A glutamate near the end of the target chain stands out at this site, where a loop and a strand of the starting minibinder gather around it. The target is the 50S ribosomal protein L7ae from Bacillaceae. Every structure and outcome here is computed, so the verdicts reflect predictions rather than measured affinities.

Target sequence: MTQKQLNLLGLMQRAGRLTTGEELVVKSVQSGKAAAVVLAEDAGDAVKKKVTDKCRYYNVPVVQAGSREDLGAAVGKEMRVTLAILDEGFAKAFLKLSEGQESS

Starting binder: QPPTTVRVTEPGKPVTADRTVDGRRVRVTAQADEGRLWITLESPRIILSRSVELTERRRSATFEFLGHEYRVEVEQ

Structure prediction before any mutation:
Amino acid sequence: MTQKQLNLLGLMQRAGRLTTGEELVVKSVQSGKAAAVVLAEDAGDAVKKKVTDKCRYYNVPVVQAGSREDLGAAVGKEMRVTLAILDEGFAKAFLKLSEGQESS
Amino acid sequence: QPPTTVRVTEPGKPVTADRTVDGRRVRVTAQADEGRLWITLESPRIILSRSVELTERRRSATFEFLGHEYRVEVEQ
């Protein structure tokens, strides 16, 4: 995860636009509140599959970025496997930064 | 650059196409099912999923992913 991505997550957290916890993330996807979901690259395969399948069905973008430690730090926790971004503007900005990682 | 086109020919059967555009690997999966076109655009780190309603006039849809345009067309 780049420093720009980490900084943007910090802004989202301060704005109250992140949620975490697998069940809360899935609920935010099902309810239409999640504009994008971030999965830790080192999350377990079962959690990745469950979250990804829900996001596909509800047409929510998924970004694999960072470690569980990176995501945890963004929300003031030690380790988190996934976050939901609850704002379309923030989600668009995070996706744009993440697209830059794909071109390497 | 011209858009990358993926064609769905059989209702209910998904079509998967792998492409490399500007050094970026993308898997496009498309399925026409019960009046909807379901599309997933997947790179190593990003999964973008969309669906659109098919009508007599809408038999295709265009999506941008990683700075490149993808066109999905339903044949018959």

That glutamate is target Glu102, which forms hydrogen bonds with binder Ser43 and the backbone of binder Arg45 and Ile46. Nearby, binder Arg45 and Ile47 pair backbone to backbone with target Gln64 and Val62. Each mutant is made from and compared with the reference, the best design so far, which at first is the starting binder.

Problem: What's the verdict on Glu42Pro?

Solution: Unfavourable, with much weaker predicted binding. Binder Glu42, on strand 4, forms a salt bridge with target Arg56, whereas the mutant cannot be placed reliably on the target. Proline removes both the charge and a backbone NH that strands use for pairing, and either loss could be responsible.

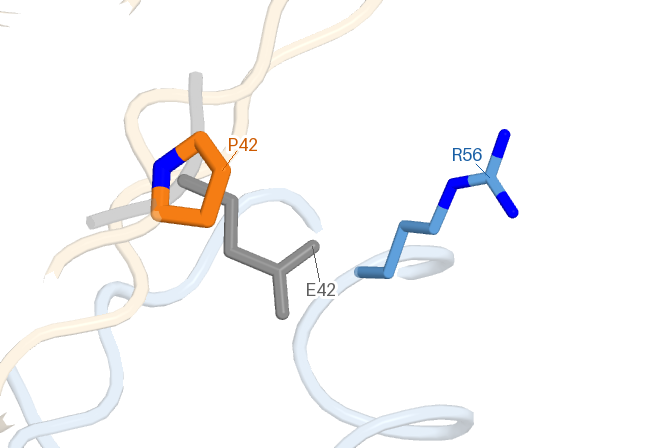
Glu42Pro beside target Arg56, with the old side chain in gray, the new one in orange and the target in blue. Throughout, dashed lines are the polar contacts of just the one model drawn; the description keeps to bonds found in a majority of the models.

Problem: How does Arg24Ala alter the interaction between binder and target?

Solution: The predicted interaction is greatly diminished. Binder Arg24, on strand 3, rests against target Ser103, and with alanine no dependable complex emerges. A long, positive side chain may suit this acidic end of the target, although no salt bridge is seen.

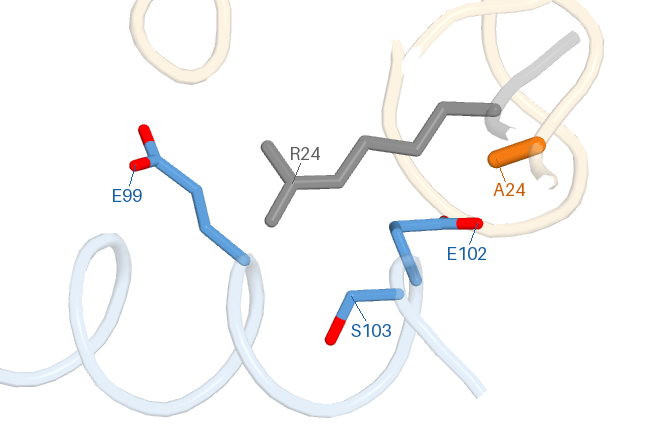
Arg24Ala laid onto the reference's pose, with target Glu99, Glu102 and Ser103.

Problem: Can you tell how binding shifts, if at all, with Leu66Glu?

Solution: It is predicted to shift downward. Leu66, in a binder loop, lies against target Glu99 and Glu102, while glutamate keeps only the Glu99 contact. Despite some new contacts from binder Pro44 and Arg45, the hydrogen bonds from Ser43, Arg45 and Ile46 to target Glu102 disappear. Repulsion between acidic side chains is a plausible cause.

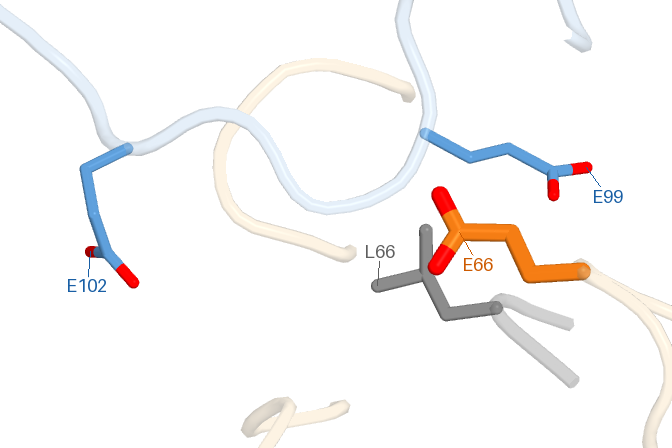
Leu66Glu with target Glu99 and Glu102.

Problem: Is Ile46Val affinity-enhancing, affinity-reducing or affinity-neutral?

Solution: Strongly affinity-reducing, by prediction. Binder Ile46, on strand 5, sits against Ser98 and Glu99 of a target helix while its backbone bonds to Glu102. Valine is only one carbon smaller, yet the mutant has no trustworthy bound arrangement. The extra reach of isoleucine may be needed to seat the strand against the helix.

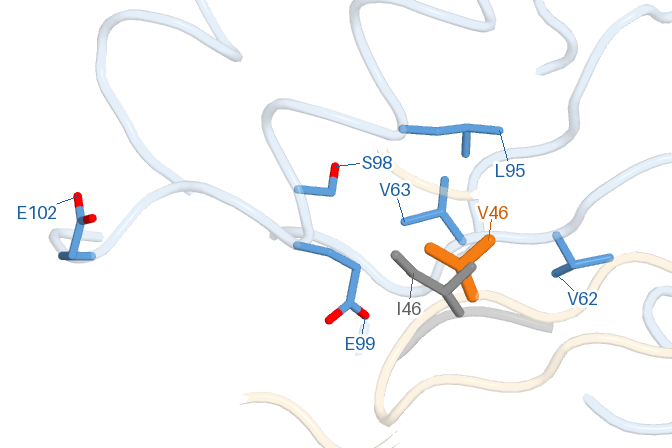
Ile46Val with target Val62, Val63, Leu95, Ser98, Glu99 and Glu102.

Problem: Is Ser49Ala deleterious to binding of the target?

Solution: No, it is predicted to be neutral, and the reference keeps serine. Binder Ser49, on strand 5, touches target Arg56 and makes a backbone hydrogen bond to Asn59. Alanine retains the contact but loses the bond, which suggests that neither that bond nor the hydroxyl contributes much.

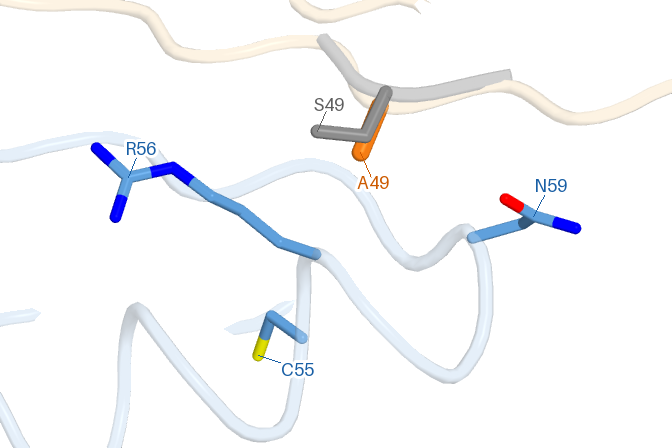
Ser49Ala with target Cys55, Arg56 and Asn59.

Problem: What's the verdict on Leu48Met?

Solution: Unfavourable, with weaker computed binding. Either side chain at this strand 5 position meets target Pro61, so the differences lie elsewhere. Binder Ile46 trades target Ser98 for Val63 and Leu95, binder Arg24 gains target Glu99, and binder Ser43 and Arg45 lose their hydrogen bonds to Glu102. The longer, more flexible methionine may nudge the strand into a poorer fit.

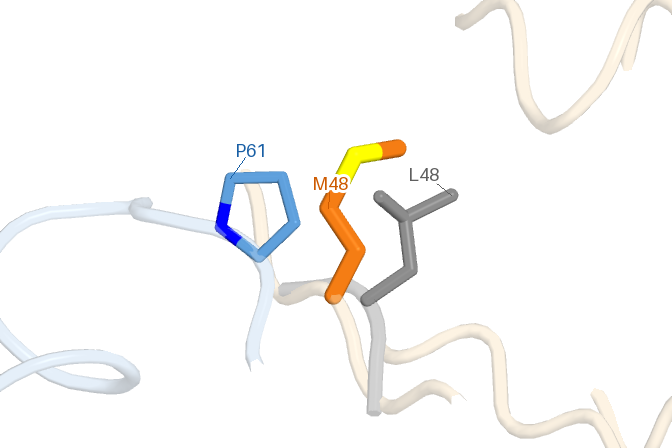
Leu48Met with target Pro61.

Problem: What does Phe63Ile do to the interaction?

Solution: The predicted interaction is enhanced, and this mutant becomes the reference. Binder position 63, on strand 6, makes no lasting contact with the target before or after, but binder Arg24 now lies against target Glu102. Isoleucine favours strands and may adjust the binder's own packing, although the contacts do not establish that link.

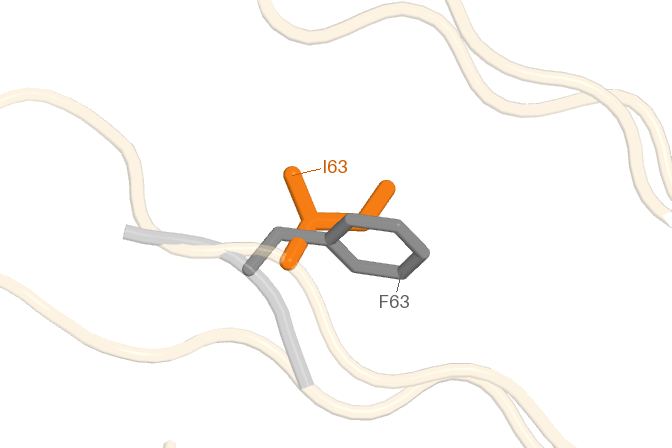
Phe63Ile, with no target residue near enough to be drawn.

Problem: Which way does binding shift, if at all, with Arg24Asn?

Solution: Predicted binding shifts sharply downward. Binder Arg24 touches target Glu102 in the reference, and the asparagine mutant finds no reliable placement. Since alanine behaves the same way, polarity alone seems insufficient. Arginine's length, its charge or both probably matter.

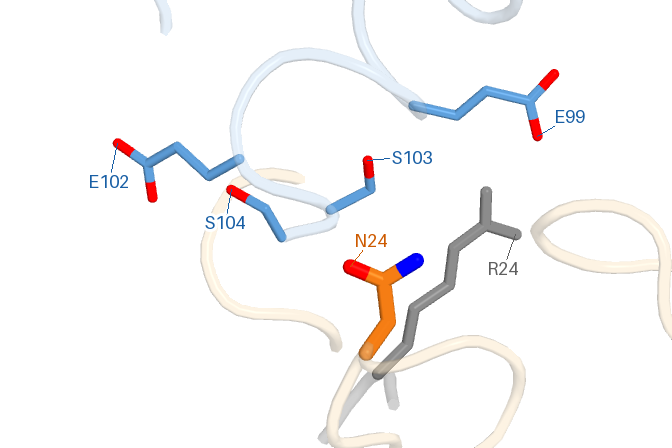
Arg24Asn with target Glu99, Glu102, Ser103 and Ser104.

Problem: How would you categorise the effect of Pro44Lys on affinity?

Solution: Affinity-neutral in the prediction, so proline stays. At this binder loop position, both residues only graze target Gln64 and Glu102. The contact between binder Leu48 and target Pro61 is lost without evident cost. Simply adding a positive charge near the acidic patch appears to bring little.

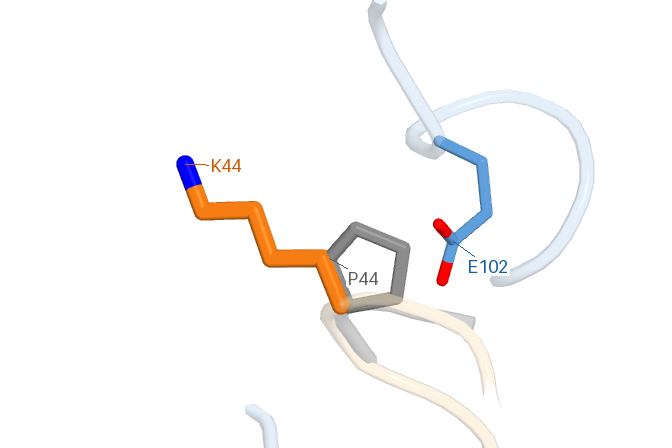
Pro44Lys with target Glu102.

Problem: Is Ser49Tyr deleterious to binding of the target?

Solution: No; it is predicted to be advantageous, and it joins Phe63Ile in the reference. Binder Ser49 touches only target Arg56 at this stage, whereas tyrosine spreads across Cys55, Arg56 and Asn59. Binder Leu48 again leaves target Pro61. Given that alanine is neutral here, the gain probably comes from a large ring covering the end of a target helix that small side chains leave exposed.

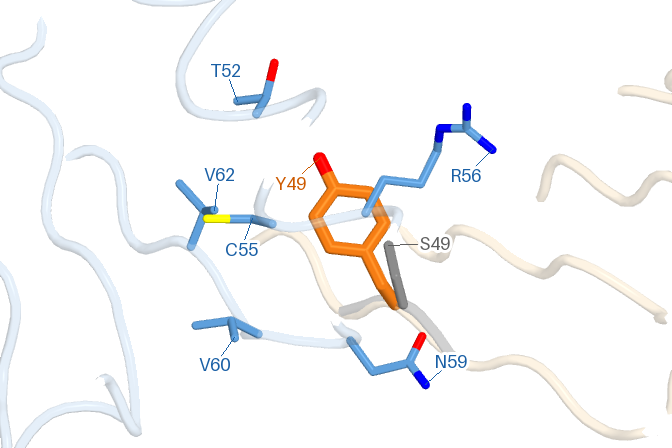
Ser49Tyr with target Thr52, Cys55, Arg56, Asn59, Val60 and Val62.

Problem: What's the verdict on Trp38Leu?

Solution: Unfavourable, with far weaker modelled binding. Binder Trp38, on strand 4, leans on target Tyr57, while leucine makes no sustained target contact. Binder Ser51 also loses its hydrogen bond to target Asn59, and Arg24 its contact with Glu102, although Leu48 returns to Pro61. The broad aromatic ring likely provides an anchor that leucine is too small to replace.

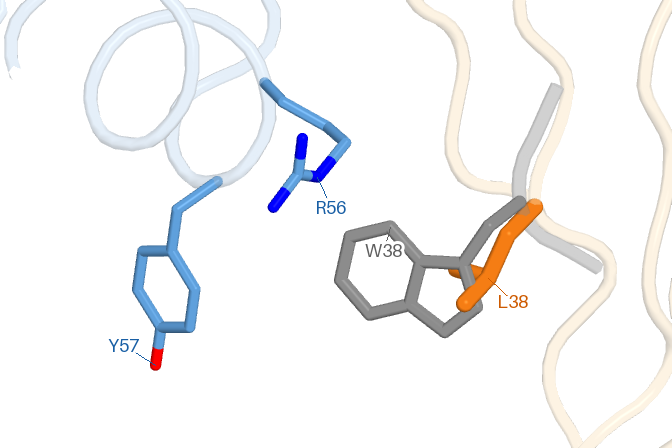
Trp38Leu with target Arg56 and Tyr57.

Problem: How does Leu66Ala alter the interaction?

Solution: It leaves the predicted interaction essentially unaltered, and leucine is retained. Alanine gives up leucine's packing against target Glu99 and Glu102 and merely brushes Glu99. Binder Arg24 also leaves Glu102, but binder Ile46 now packs against that residue and binder Phe65 against Glu99, which may compensate. The harm from Leu66Glu therefore seems to come from adding glutamate more than from removing leucine.

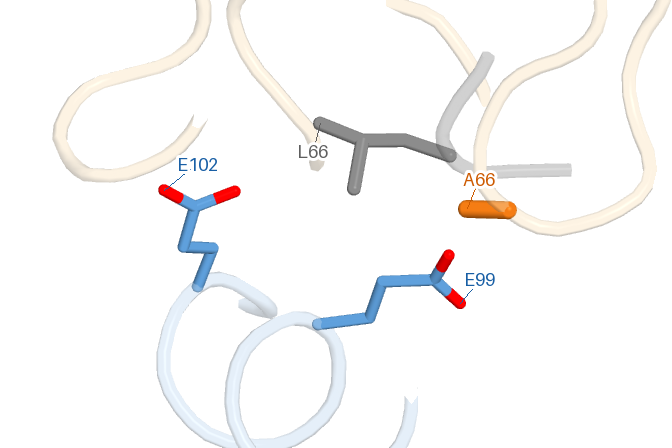
Leu66Ala with target Glu99 and Glu102.

Problem: Can you tell how binding shifts, if at all, with Leu66Pro?

Solution: It shifts far downward in the prediction. Proline keeps the contact with target Glu99 but not Glu102. Binder Ser43 and Arg45 also lose their hold on Glu102, and new contacts from binder Ile46 and Leu48 to target Leu95 and Pro61 do not make up for it. Because alanine is tolerated, the likely culprit is proline's restricted backbone reshaping the loop.

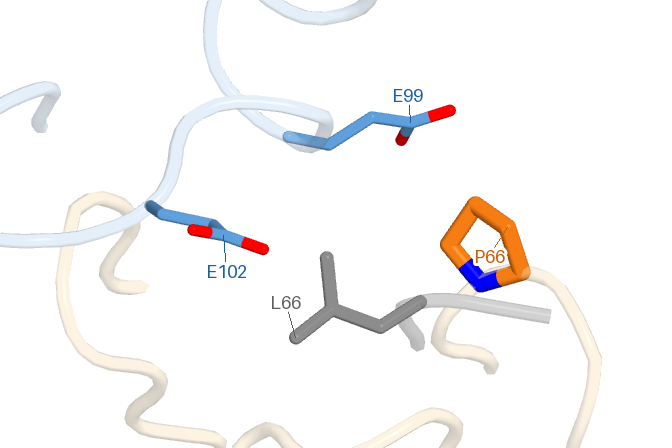
Leu66Pro with target Glu99 and Glu102.

Problem: Is Arg45Glu affinity-enhancing, affinity-reducing or affinity-neutral?

Solution: Affinity-reducing, as computed. This binder loop residue keeps its backbone pairing with target Gln64 but loses its packing and hydrogen bond with Glu102. Binder Arg24 loses contact with Glu102 too, and Ser43 and Ile46 lose their hydrogen bonds to it. As with Leu66Glu, a new negative charge probably pushes the target glutamate away.

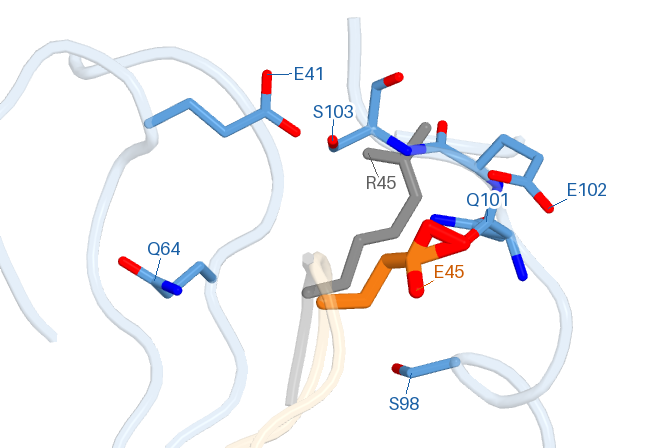
Arg45Glu with target Glu41, Gln64, Ser98, Gln101, Glu102 and Ser103.

Problem: Is Arg50Lys deleterious to binding of the target?

Solution: No, it is expected to be neutral, and it is not carried forward. Both residues at this strand 5 position only skim target Asn59, and binder Ile46 gains some packing against target Glu102. Exchanging one long, positive side chain for another seems to matter little at so marginal a contact.

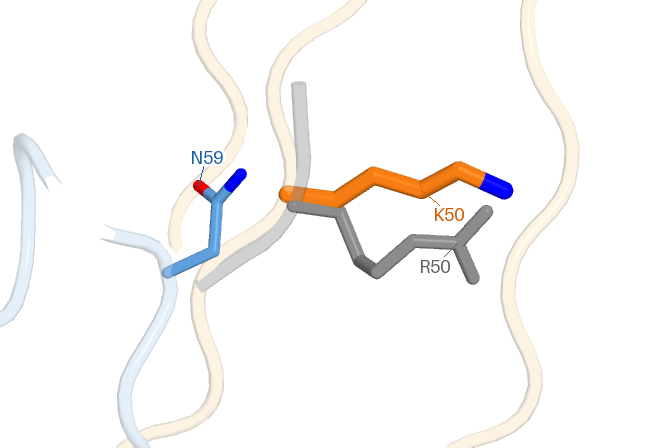
Arg50Lys with target Asn59.

Problem: What's the verdict on Asp22Gln?

Solution: Neutral. Predicted binding is about the same, and the reference stands. Neither residue in this binder loop engages the target consistently, and no other contact changes. The charge being removed is probably too far from the interface to count.

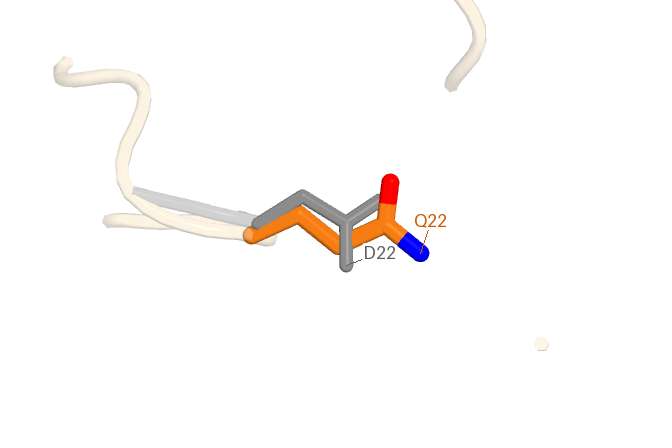
Asp22Gln, with no target residue near enough to be drawn.

Problem: What does Gly23Leu do to the interaction?

Solution: It leaves the modelled interaction much as it is, so glycine stays. Gly23, in a binder loop, has no regular partner on the target, and leucine just reaches Ser103 and Ser104. A glancing touch on the polar tip of the target chain presumably buries too little surface to help.

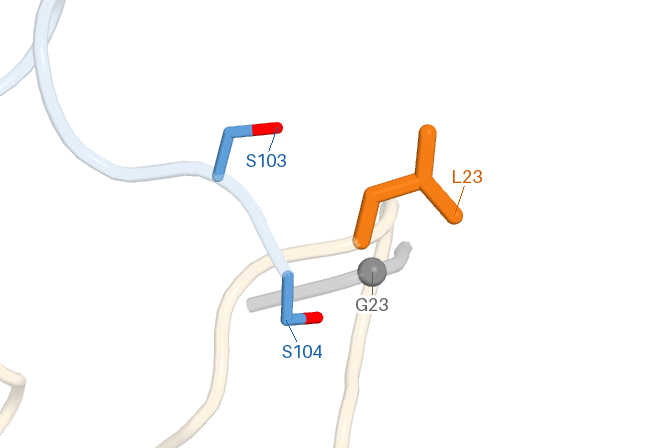
Gly23Leu with target Ser103 and Ser104.

The best design overall is Phe63Ile+Ser49Tyr. It is predicted to bind far better than the starting binder, and its interface is modelled with confidence.

Final binder: QPPTTVRVTEPGKPVTADRTVDGRRVRVTAQADEGRLWITLESPRIILYRSVELTERRRSATIEFLGHEYRVEVEQ

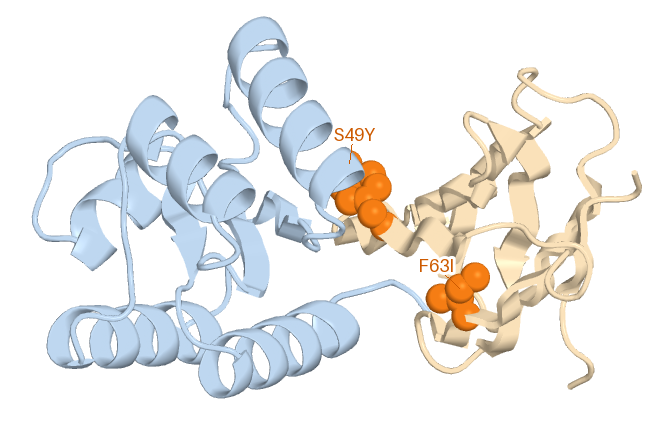
The whole final complex, with the target in pale blue, the binder in pale orange and the Phe63Ile+Ser49Tyr side chains as orange spheres.

The predictions favour a binder that pairs its backbone with target Val62 and Gln64, through positions 47 and 45, and holds the surface on either side. On the acidic side, binder Arg24, Ser43, Arg45 and Ile46 surround target Glu102. The preferences there are long, positive side chains at 24 and 45 and the full reach of isoleucine at 46, against target Ser98 and Glu99. Binder position 66 accepts leucine or alanine.

On the other side, the predictions favour large aromatic residues: binder Trp38 against target Tyr57, and binder Tyr49 across target Cys55, Arg56 and Asn59, with binder Ser51 bonding to Asn59. They also prefer isoleucine to phenylalanine at binder position 63, away from direct contact.

The binder substitutions they disfavour are glutamate at 45 or 66, proline at 42 or 66, methionine at 48, and the smaller side chains tried at 24, 38 and 46. Every mutant seen to lose hydrogen bonds to target Glu102 has weaker predicted binding, even when it gains contacts elsewhere.